Building a minibinder against RNA 3'-terminal-phosphate cyclase, one change at a time

The target is a bacterial RNA 3'-terminal-phosphate cyclase (ATP), or possibly one domain of it.

Target sequence: MIEINGREGEGGGQIVRSSLALAAVTGQPVRITNIRGGRKKPGLLRQHLAGVRAIQQVCSGEVSGDQLGSCELTLVPGELSGGDYRFEVGSAGSAILVAQTILPVLLHADAPSTITIGGGTHASWAPPFDFSCVATCRCWLV

Starting minibinder, 70 residues: QKLIKKFKKLMKSASKEIRNKKLSEEDVIKIMVKLQVEVEDMVKKKGEESIFLIIFFESFLFRIVKKILQ

In silico complex, binder last:
């Protein structure tokens, strides 16, 4: 199991997203500790949880510590598979972060994927942006 | 143009570090996590096209990681 210190660098959400994505792509189990440990409000926020759950689904993984305020998170990846994924998140900003987290990962899956991410009550019904590289991965955002 | 050049420099530096050391899979992953964070920071400083560039660079980085670990 790979041990990642979540306080390294800026100690922010970037290292959490990067660690989960690399674990999913490589199949290596990861434990992240000291999540956002230097921040005024440490641990996982809602936006981070959205990304954690998205990664869990696309890699068929097992997650522990996936709760608000948790400073430790473990992902044991399963099989990274292409498929039709739908996520509902609380904001357009969270939708973008989820897309940023899972799209590079799904480009390495064994099959094409269709991704629908709903963000915010009103923004979730409109395509928030057109992703010009969709032709290679068949991804689209709502 | 500058972003692609900067990205290539970062990848070359990381590859040199890995090649010059007998690294475990854990150490390789840790280096790549740091590199991914650096790439994201680099792209975000360049403005609004950043999400597509981040996805592109990270996907390329993942391809290299998988080759190294095989």
């Amino acid at each position: 199991m790979i041990e990642i210190n979540g306080r390294e660098g800026e100690g922010g959400g970037q290292i959490v997203r990067s660690s989960l994505a690399l674990a999913a792509v490589t199949g290596q189990p990861v434990r992240i500790t000291n999540i956002r440990g230097g921040r005024k409000k440490p641990g996982l926020l809602r936006q981070h949880l959205a990304g954690v759950r998205a990664i869990q689904q696309v890699c068929s993984g097992e997650v522990s510590g996936d709760q608000l305020g948790s400073c430790e998170l473990t992902l044991v990846p399963g099989e990274l598979s292409g498929g039709d994924y739908r996520f509902e998140v609380g904001s357009a900003g969270s939708a973008i972060l989820v897309a940023q987290t899972i799209l590079p990962v799904l480009l390495h899956a064994d099959a094409p994927s269709t991704i629908t991410i709903g963000g915010g009550t009103h923004a979730s019904w409109a395509p928030p942006f057109d992703f010009s590289c969709v032709a290679t991965c068949r991804c689209w955002l709502v | 143009q500058k972003l692609i050049k900067k990205f290539k420099k970062l990848m070359k530096s990381a590859s040199k570090e890995i090649r010059n050391k007998k690294l475990s899979e854990e150490d390789v992953i840790k280096i790549m996590v740091k590199l991914q964070v650096e790439v994201e920071d680099m792209v975000k400083k360049k403005g609004e096209e950043s999400i597509f560039l981040i996805i592109f660079f990270e996907s390329f980085l993942f391809r290299i990681v998988k080759k190294i670990l095989q």

Every structure and every outcome below is computed, not measured: binding effects are inferred from predicted models of the complex.

What happens when I29F/I51F is made in the starting design, with one change in helix 2 of the binder and the other in helix 3?

Prediction: binding is improved, and this variant becomes the parent. I29 touches the target's I2 and T26, while F29 reaches I2, I4, S19, L22, A23, Q28 and V30. I51 meets only I96; F51 adds A99, Q100, L103 and W125. The likely reason is size, since a phenyl ring covers more greasy surface than isoleucine does. The two changes came together, so neither can claim the gain alone.

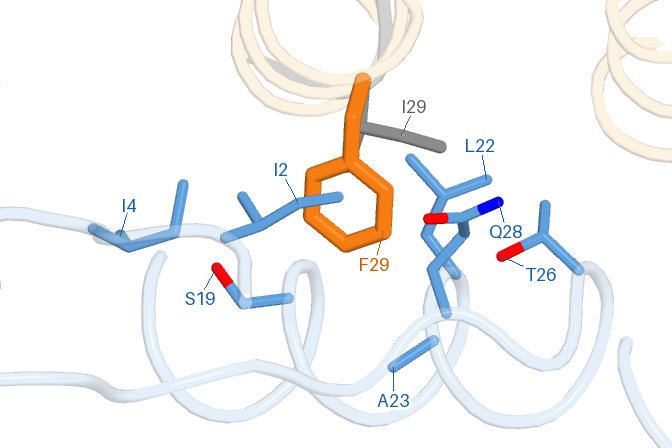
Close-up of I29F, with the old side chain in gray, the new one in orange and target residues I2, I4, S19, L22, A23, T26 and Q28 in blue. Throughout, dashed lines are the polar contacts of just the one model drawn; a bond that most other predictions lack is treated as absent in the text.

What does E26L/D41P do, with both changes in helix 2 of the binder?

Prediction: the variant is expected to reduce affinity greatly, so the parent stays. In the parent, E26 rests against the target's I2 and D41 hydrogen-bonds to Q14. In the variant, the model no longer places either new residue reliably, so there are no new contacts to interpret. Proline is known to disrupt helices, which makes D41P a plausible culprit, but E26L was not tested separately.

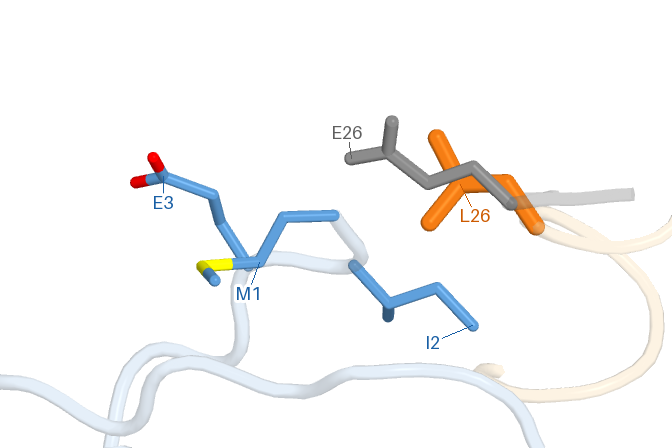
Close-up of E26L, with target residues M1, I2 and E3.

How does the parent respond to E40I/F52R, which alters helix 2 and helix 3 together?

Prediction: the effect is negative, and the parent stays. E40 lies against the target's Q14 and forms a salt bridge with R17; I40 keeps the first contact but, having no charge, loses the second. F52 sits against F129 and F131, whereas R52 only grazes W140 here. The hydrogen bond from D41 to Q14 disappears too. Losing polar contacts around position 40 may contribute, but this variant alone can't divide the blame.

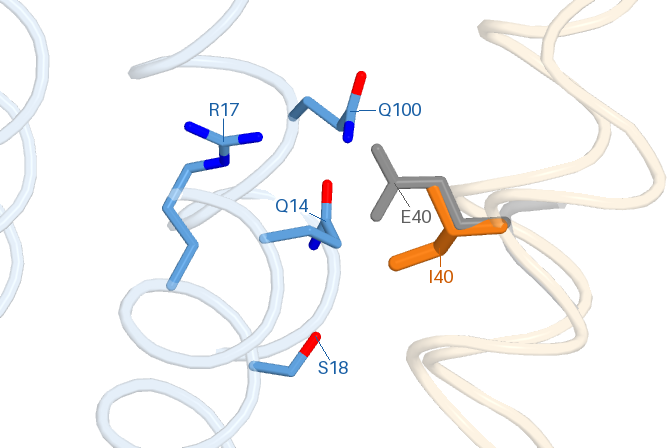
Close-up of E40I, with target residues Q14, R17, S18 and Q100.

What about S13D/E48P, with one change in helix 1 and one near the start of helix 3?

Prediction: binding is essentially unchanged, and the parent stays. None of the four side chains, old or new, makes a steady contact with the target. The one recorded difference is elsewhere, where F51 loses W125. The simplest inference is that changes so far from the interface have little to act on.

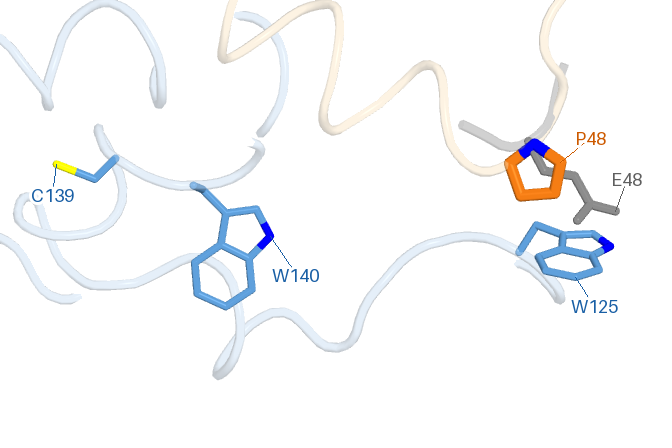
Close-up of E48P, with target residues W125, C139 and W140.

What does V65R/L69E do near the end of helix 3?

Prediction: this is expected to hurt, and the parent is kept. V65 rests on the target's L22 and L69 on T26. R65 merely brushes T26 and Q28, and E69 has no steady partner. Charged side chains are probably a poor exchange for greasy ones beside L22, though the pair was tested only as a pair. F51 also loses I96 and W125, and Q36 loses its hydrogen bond to the backbone of S18.

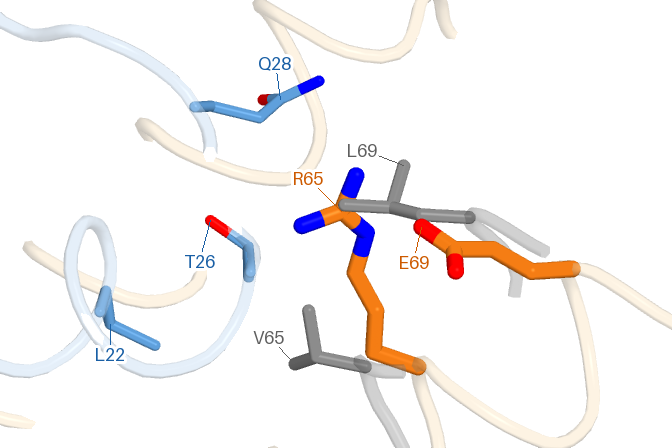
Close-up of V65R and L69E, with target residues L22, T26 and Q28.

How does E26Q/E40M fare, with both changes in helix 2?

Prediction: the complex is destabilized, so the parent stands. Q26 looks sound by its contacts: it keeps the target's I2, adds E3 and hydrogen-bonds to the E3 backbone. M40 still touches Q14 but, being uncharged, gives up the salt bridge with R17. Hydrogen bonds from Q36 to the S18 backbone and from D41 to Q14 also vanish. The contacts point more toward position 40 than 26, without proving it.

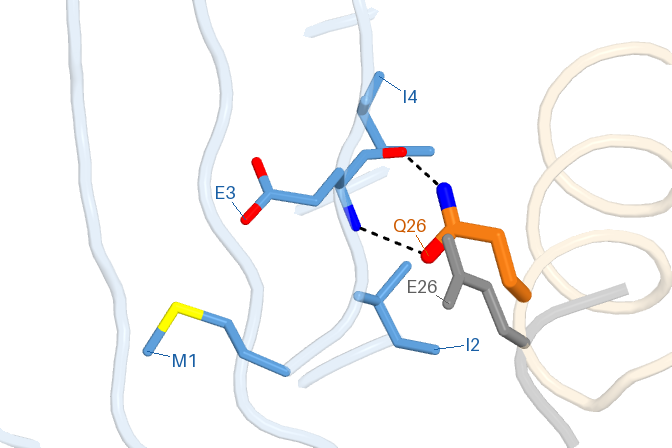
Close-up of E26Q, with target residues M1, I2, E3 and I4.

What does F52R do in helix 3 when it is made by itself?

Prediction: binding is improved, and F52R is carried into the new parent. R52 keeps the contacts F52 had with the target's F129 and F131, and its side chain adds a hydrogen bond to the backbone of D130. Arginine is long and polar, so it can plausibly do both jobs. This also clarifies the earlier E40I/F52R variant: with R52 present, adding E40I is predicted to cost affinity.

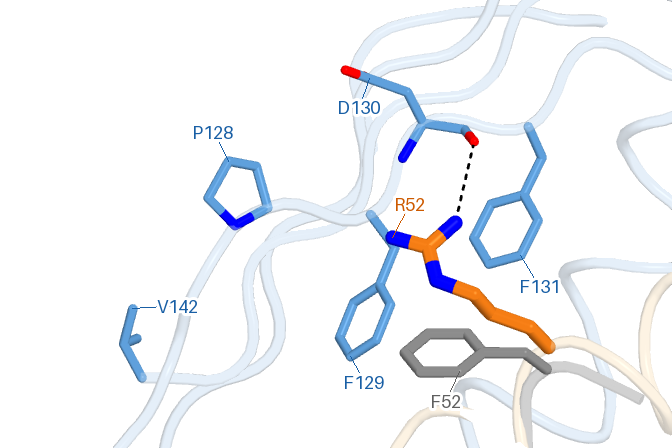
Close-up of F52R, with target residues P128, F129, D130, F131 and V142.

What is the effect of E40K/E58Y, one change in helix 2 and the other in helix 3?

Prediction: the effect is positive, and both changes join the parent. K40 keeps the hydrogen bonds that E40 makes to the target's Q14 and Q100, but it trades a salt bridge with R17 for a like charge nearby. Y58 stays against P104, as E58 did. An aromatic ring generally suits proline better than a carboxylate does, which may outweigh the loss at R17. The gain still belongs to the pair.

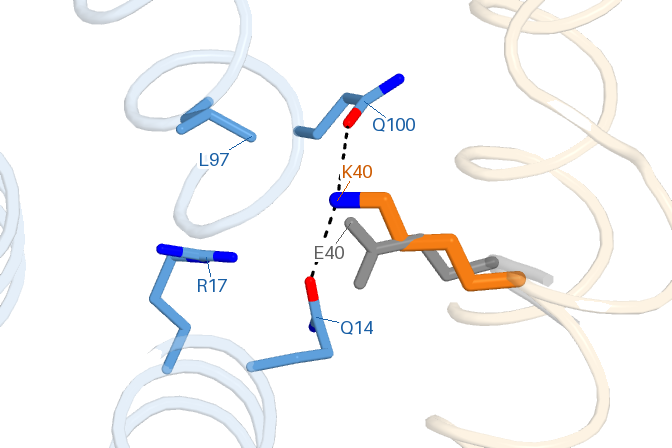
Close-up of E40K, with target residues Q14, R17, L97 and Q100.

What follows from Y58L/F62L, two changes one helical turn apart in helix 3?

Prediction: affinity is expected to fall sharply, and the parent stays. L58 still rests against the target's P104. F62 touches A21, L22, V25, P104, V105 and H108, and L62 keeps all of these except A21. Leucine's smaller, non-aromatic side chain may fill this greasy site less well. The contact lists change less than the outcome does, so they explain it only in part.

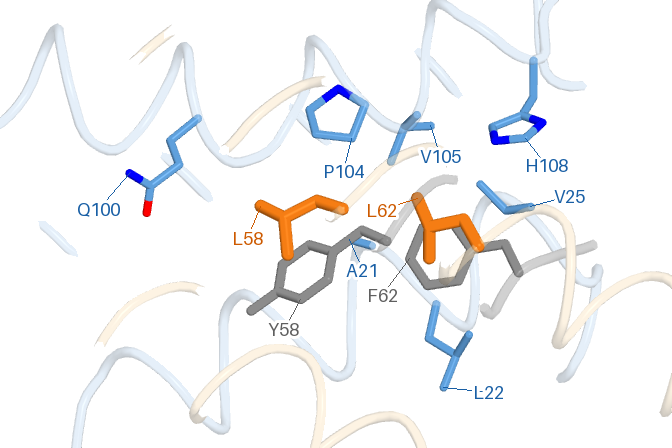
Close-up of Y58L and F62L, with target residues A21, L22, V25, Q100, P104, V105 and H108.

How does I55V/F62L compare, again with both changes in helix 3?

Prediction: binding is greatly reduced, and the parent is retained. V55 holds on to the target's L103 and P104 and adds F131. L62 again loses A21. Farther away, Q36 loses its hydrogen bond to the S18 backbone and K40 loses the one to Q100. Position 55 shows no lost contact, so the smaller side chain at 62 is the likelier cost.

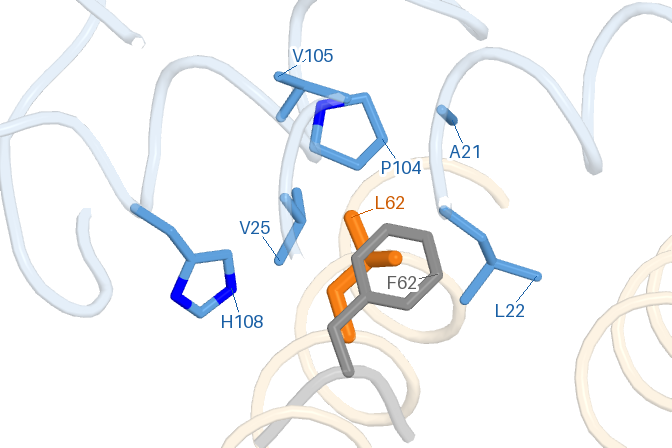
Close-up of F62L, with target residues A21, L22, V25, P104, V105 and H108.

What does Q36Y do, alone in helix 2?

Prediction: the complex is strongly destabilized, and the parent stays. Q36 lies against the target's S18, and its side chain hydrogen-bonds to the S18 backbone. Y36 still touches S18 and adds A21, but that hydrogen bond is gone, as is K40's to Q14. Tyrosine is probably too bulky here to replace what glutamine does, and the extra contact doesn't compensate.

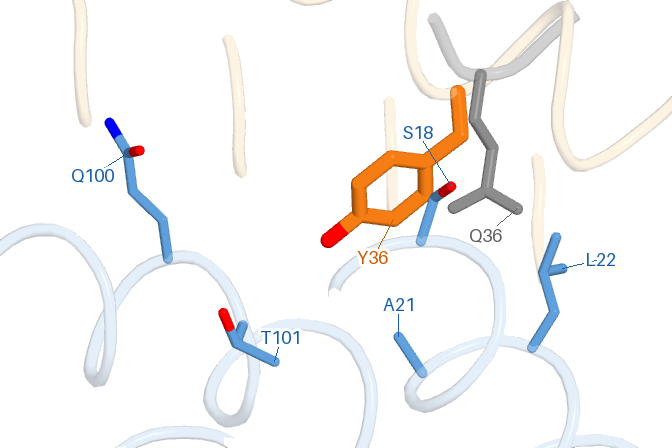
Close-up of Q36Y, with target residues S18, A21, L22, Q100 and T101.

What happens with I55V/Y58L in helix 3?

Prediction: binding is about the same, so the parent is not replaced. V55 keeps the target's L103 and P104, and L58 keeps P104. The visible differences are at K40, which swaps hydrogen bonds to Q14 and Q100 for one to S18. A near-zero total could mean two small effects or two opposing ones, and the contacts don't say which.

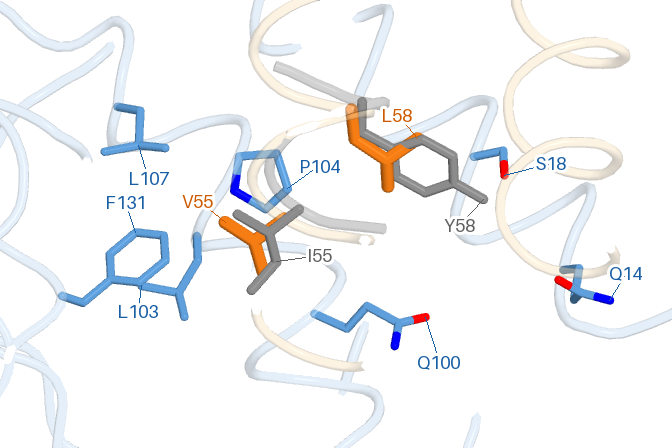
Close-up of I55V and Y58L, with target residues Q14, S18, Q100, L103, P104, L107 and F131.

How does Q36Y/V65A behave, joining a change in helix 2 to one in helix 3?

Prediction: affinity is again expected to drop heavily, and the parent remains. Y36 repeats its earlier pattern, gaining the target's A21 while losing the hydrogen bond to the S18 backbone. V65 rests on L22, while the smaller A65 only skims L22 and T26. Since Q36Y alone is already predicted to be very costly, this variant says little about V65A.

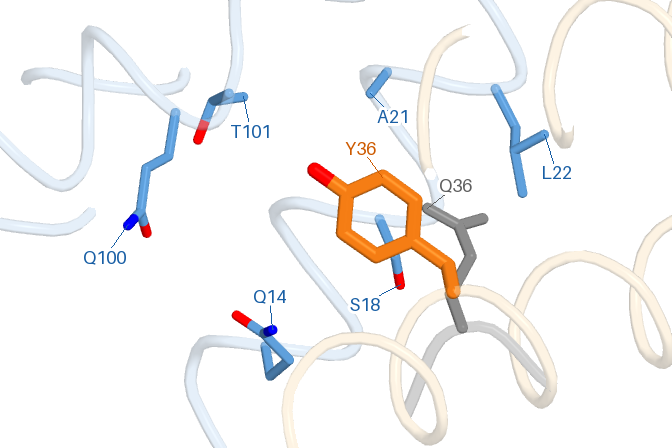
Close-up of Q36Y, with target residues Q14, S18, A21, L22, Q100 and T101.

What does R63Q do in helix 3?

Prediction: no real change in binding, and the parent stays. R63 has only a marginal contact with the target's H108, and Q63 has the same. Removing a positive charge seems to matter little where the side chain hardly engages the target.

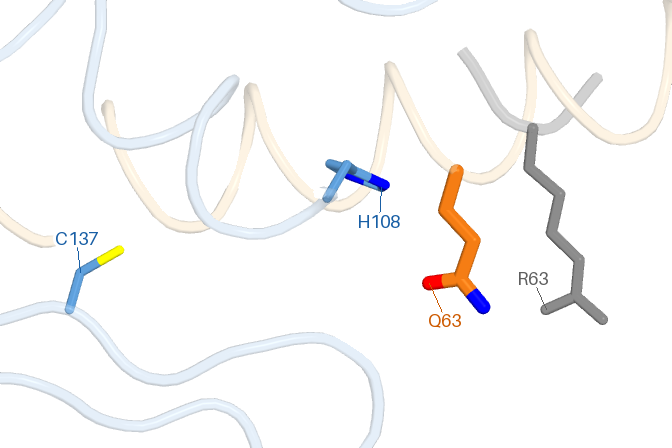
Close-up of R63Q, with target residues H108 and C137.

What is the effect of I55V in helix 3 on its own?

Prediction: the change is expected to enhance affinity, and V55 enters the new parent. V55 keeps the target's L103 and P104 and adds F131, while F51 gains W125. The slightly smaller side chain may let this crowded, greasy patch settle better. Two earlier variants now read more clearly: with V55 in place, both Y58L and F62L are predicted to be costly.

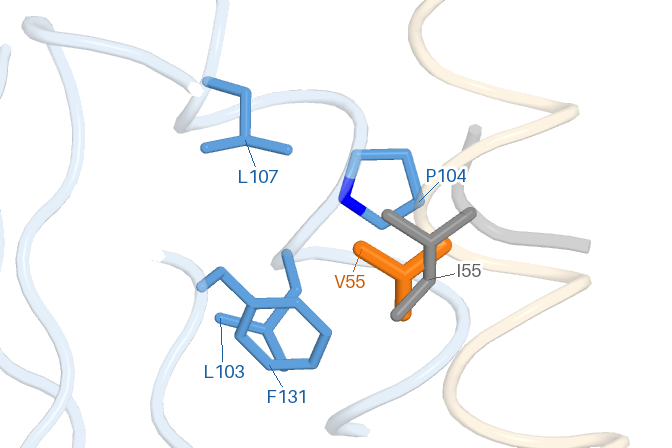
Close-up of I55V, with target residues L103, P104, L107 and F131.

How does F62L/V65A affect this newest parent, with both changes in helix 3?

Prediction: binding is reduced, and the parent holds. L62 once more loses the target's A21, and A65 only skims L22 and T26. New hydrogen bonds appear, from E26 to the E3 backbone and from Y58 to Q14, but K40 loses its bond to Q100 and F51 loses F129. Both changes shrink greasy side chains, which plausibly weakens the cover over this surface.

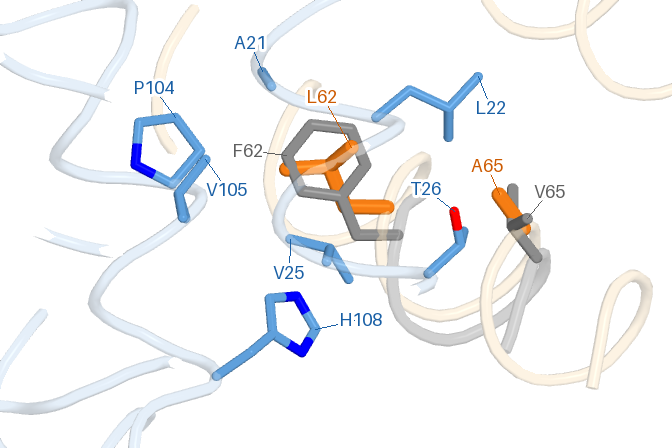
Close-up of F62L and V65A, with target residues A21, L22, V25, T26, P104, V105 and H108.

The best design is therefore the parent that gained I55V. It carries I29F, E40K, I51F, F52R, I55V and E58Y, and its predicted binding is far better than that of the starting design.

Final sequence: QKLIKKFKKLMKSASKEIRNKKLSEEDVFKIMVKLQVEVKDMVKKKGEESFRLIVFFYSFLFRIVKKILQ

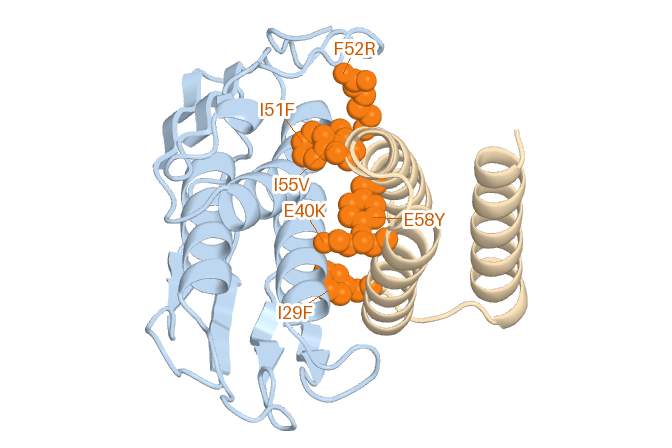
The whole final complex, with the target in pale blue, the binder in pale orange and the side chains that differ from the start as orange spheres.

What does this target want from a binder? The predictions favor two helices that present mostly greasy side chains, with polar ones at a few chosen points. In helix 2, phenylalanine at 29 suits the pocket around the target's I2, I4, L22 and V30. In helix 3, phenylalanine at 51 covers A99, L103 and W125. Those two were tested only together.

Position 62 is the clearest greasy anchor: phenylalanine is favored, and leucine looks costly every time it appears. At 55, valine is favored over isoleucine. At 58, tyrosine against P104 is favored over leucine, while its advantage over glutamate was seen only alongside E40K. Positions 65 and 69 appear to want greasy side chains, though no variant tests either one alone.

The polar points matter too. Glutamine at 36, which hydrogen-bonds to the S18 backbone, should stay; tyrosine there is predicted to be very harmful. Arginine at 52 is favored for reaching the D130 backbone while still covering F129 and F131. Position 40 seems to want a long polar side chain that can reach Q14 and Q100. Lysine does this despite sitting near R17, isoleucine looks unfavorable, and methionine is suspect but was tested only with E26Q.

What to avoid is charge at the greasy end of helix 3, smaller side chains at 62 and, more tentatively, proline in the middle of helix 2. Changes at 13, 48 and 63, which hardly meet the target, are predicted to offer little either way.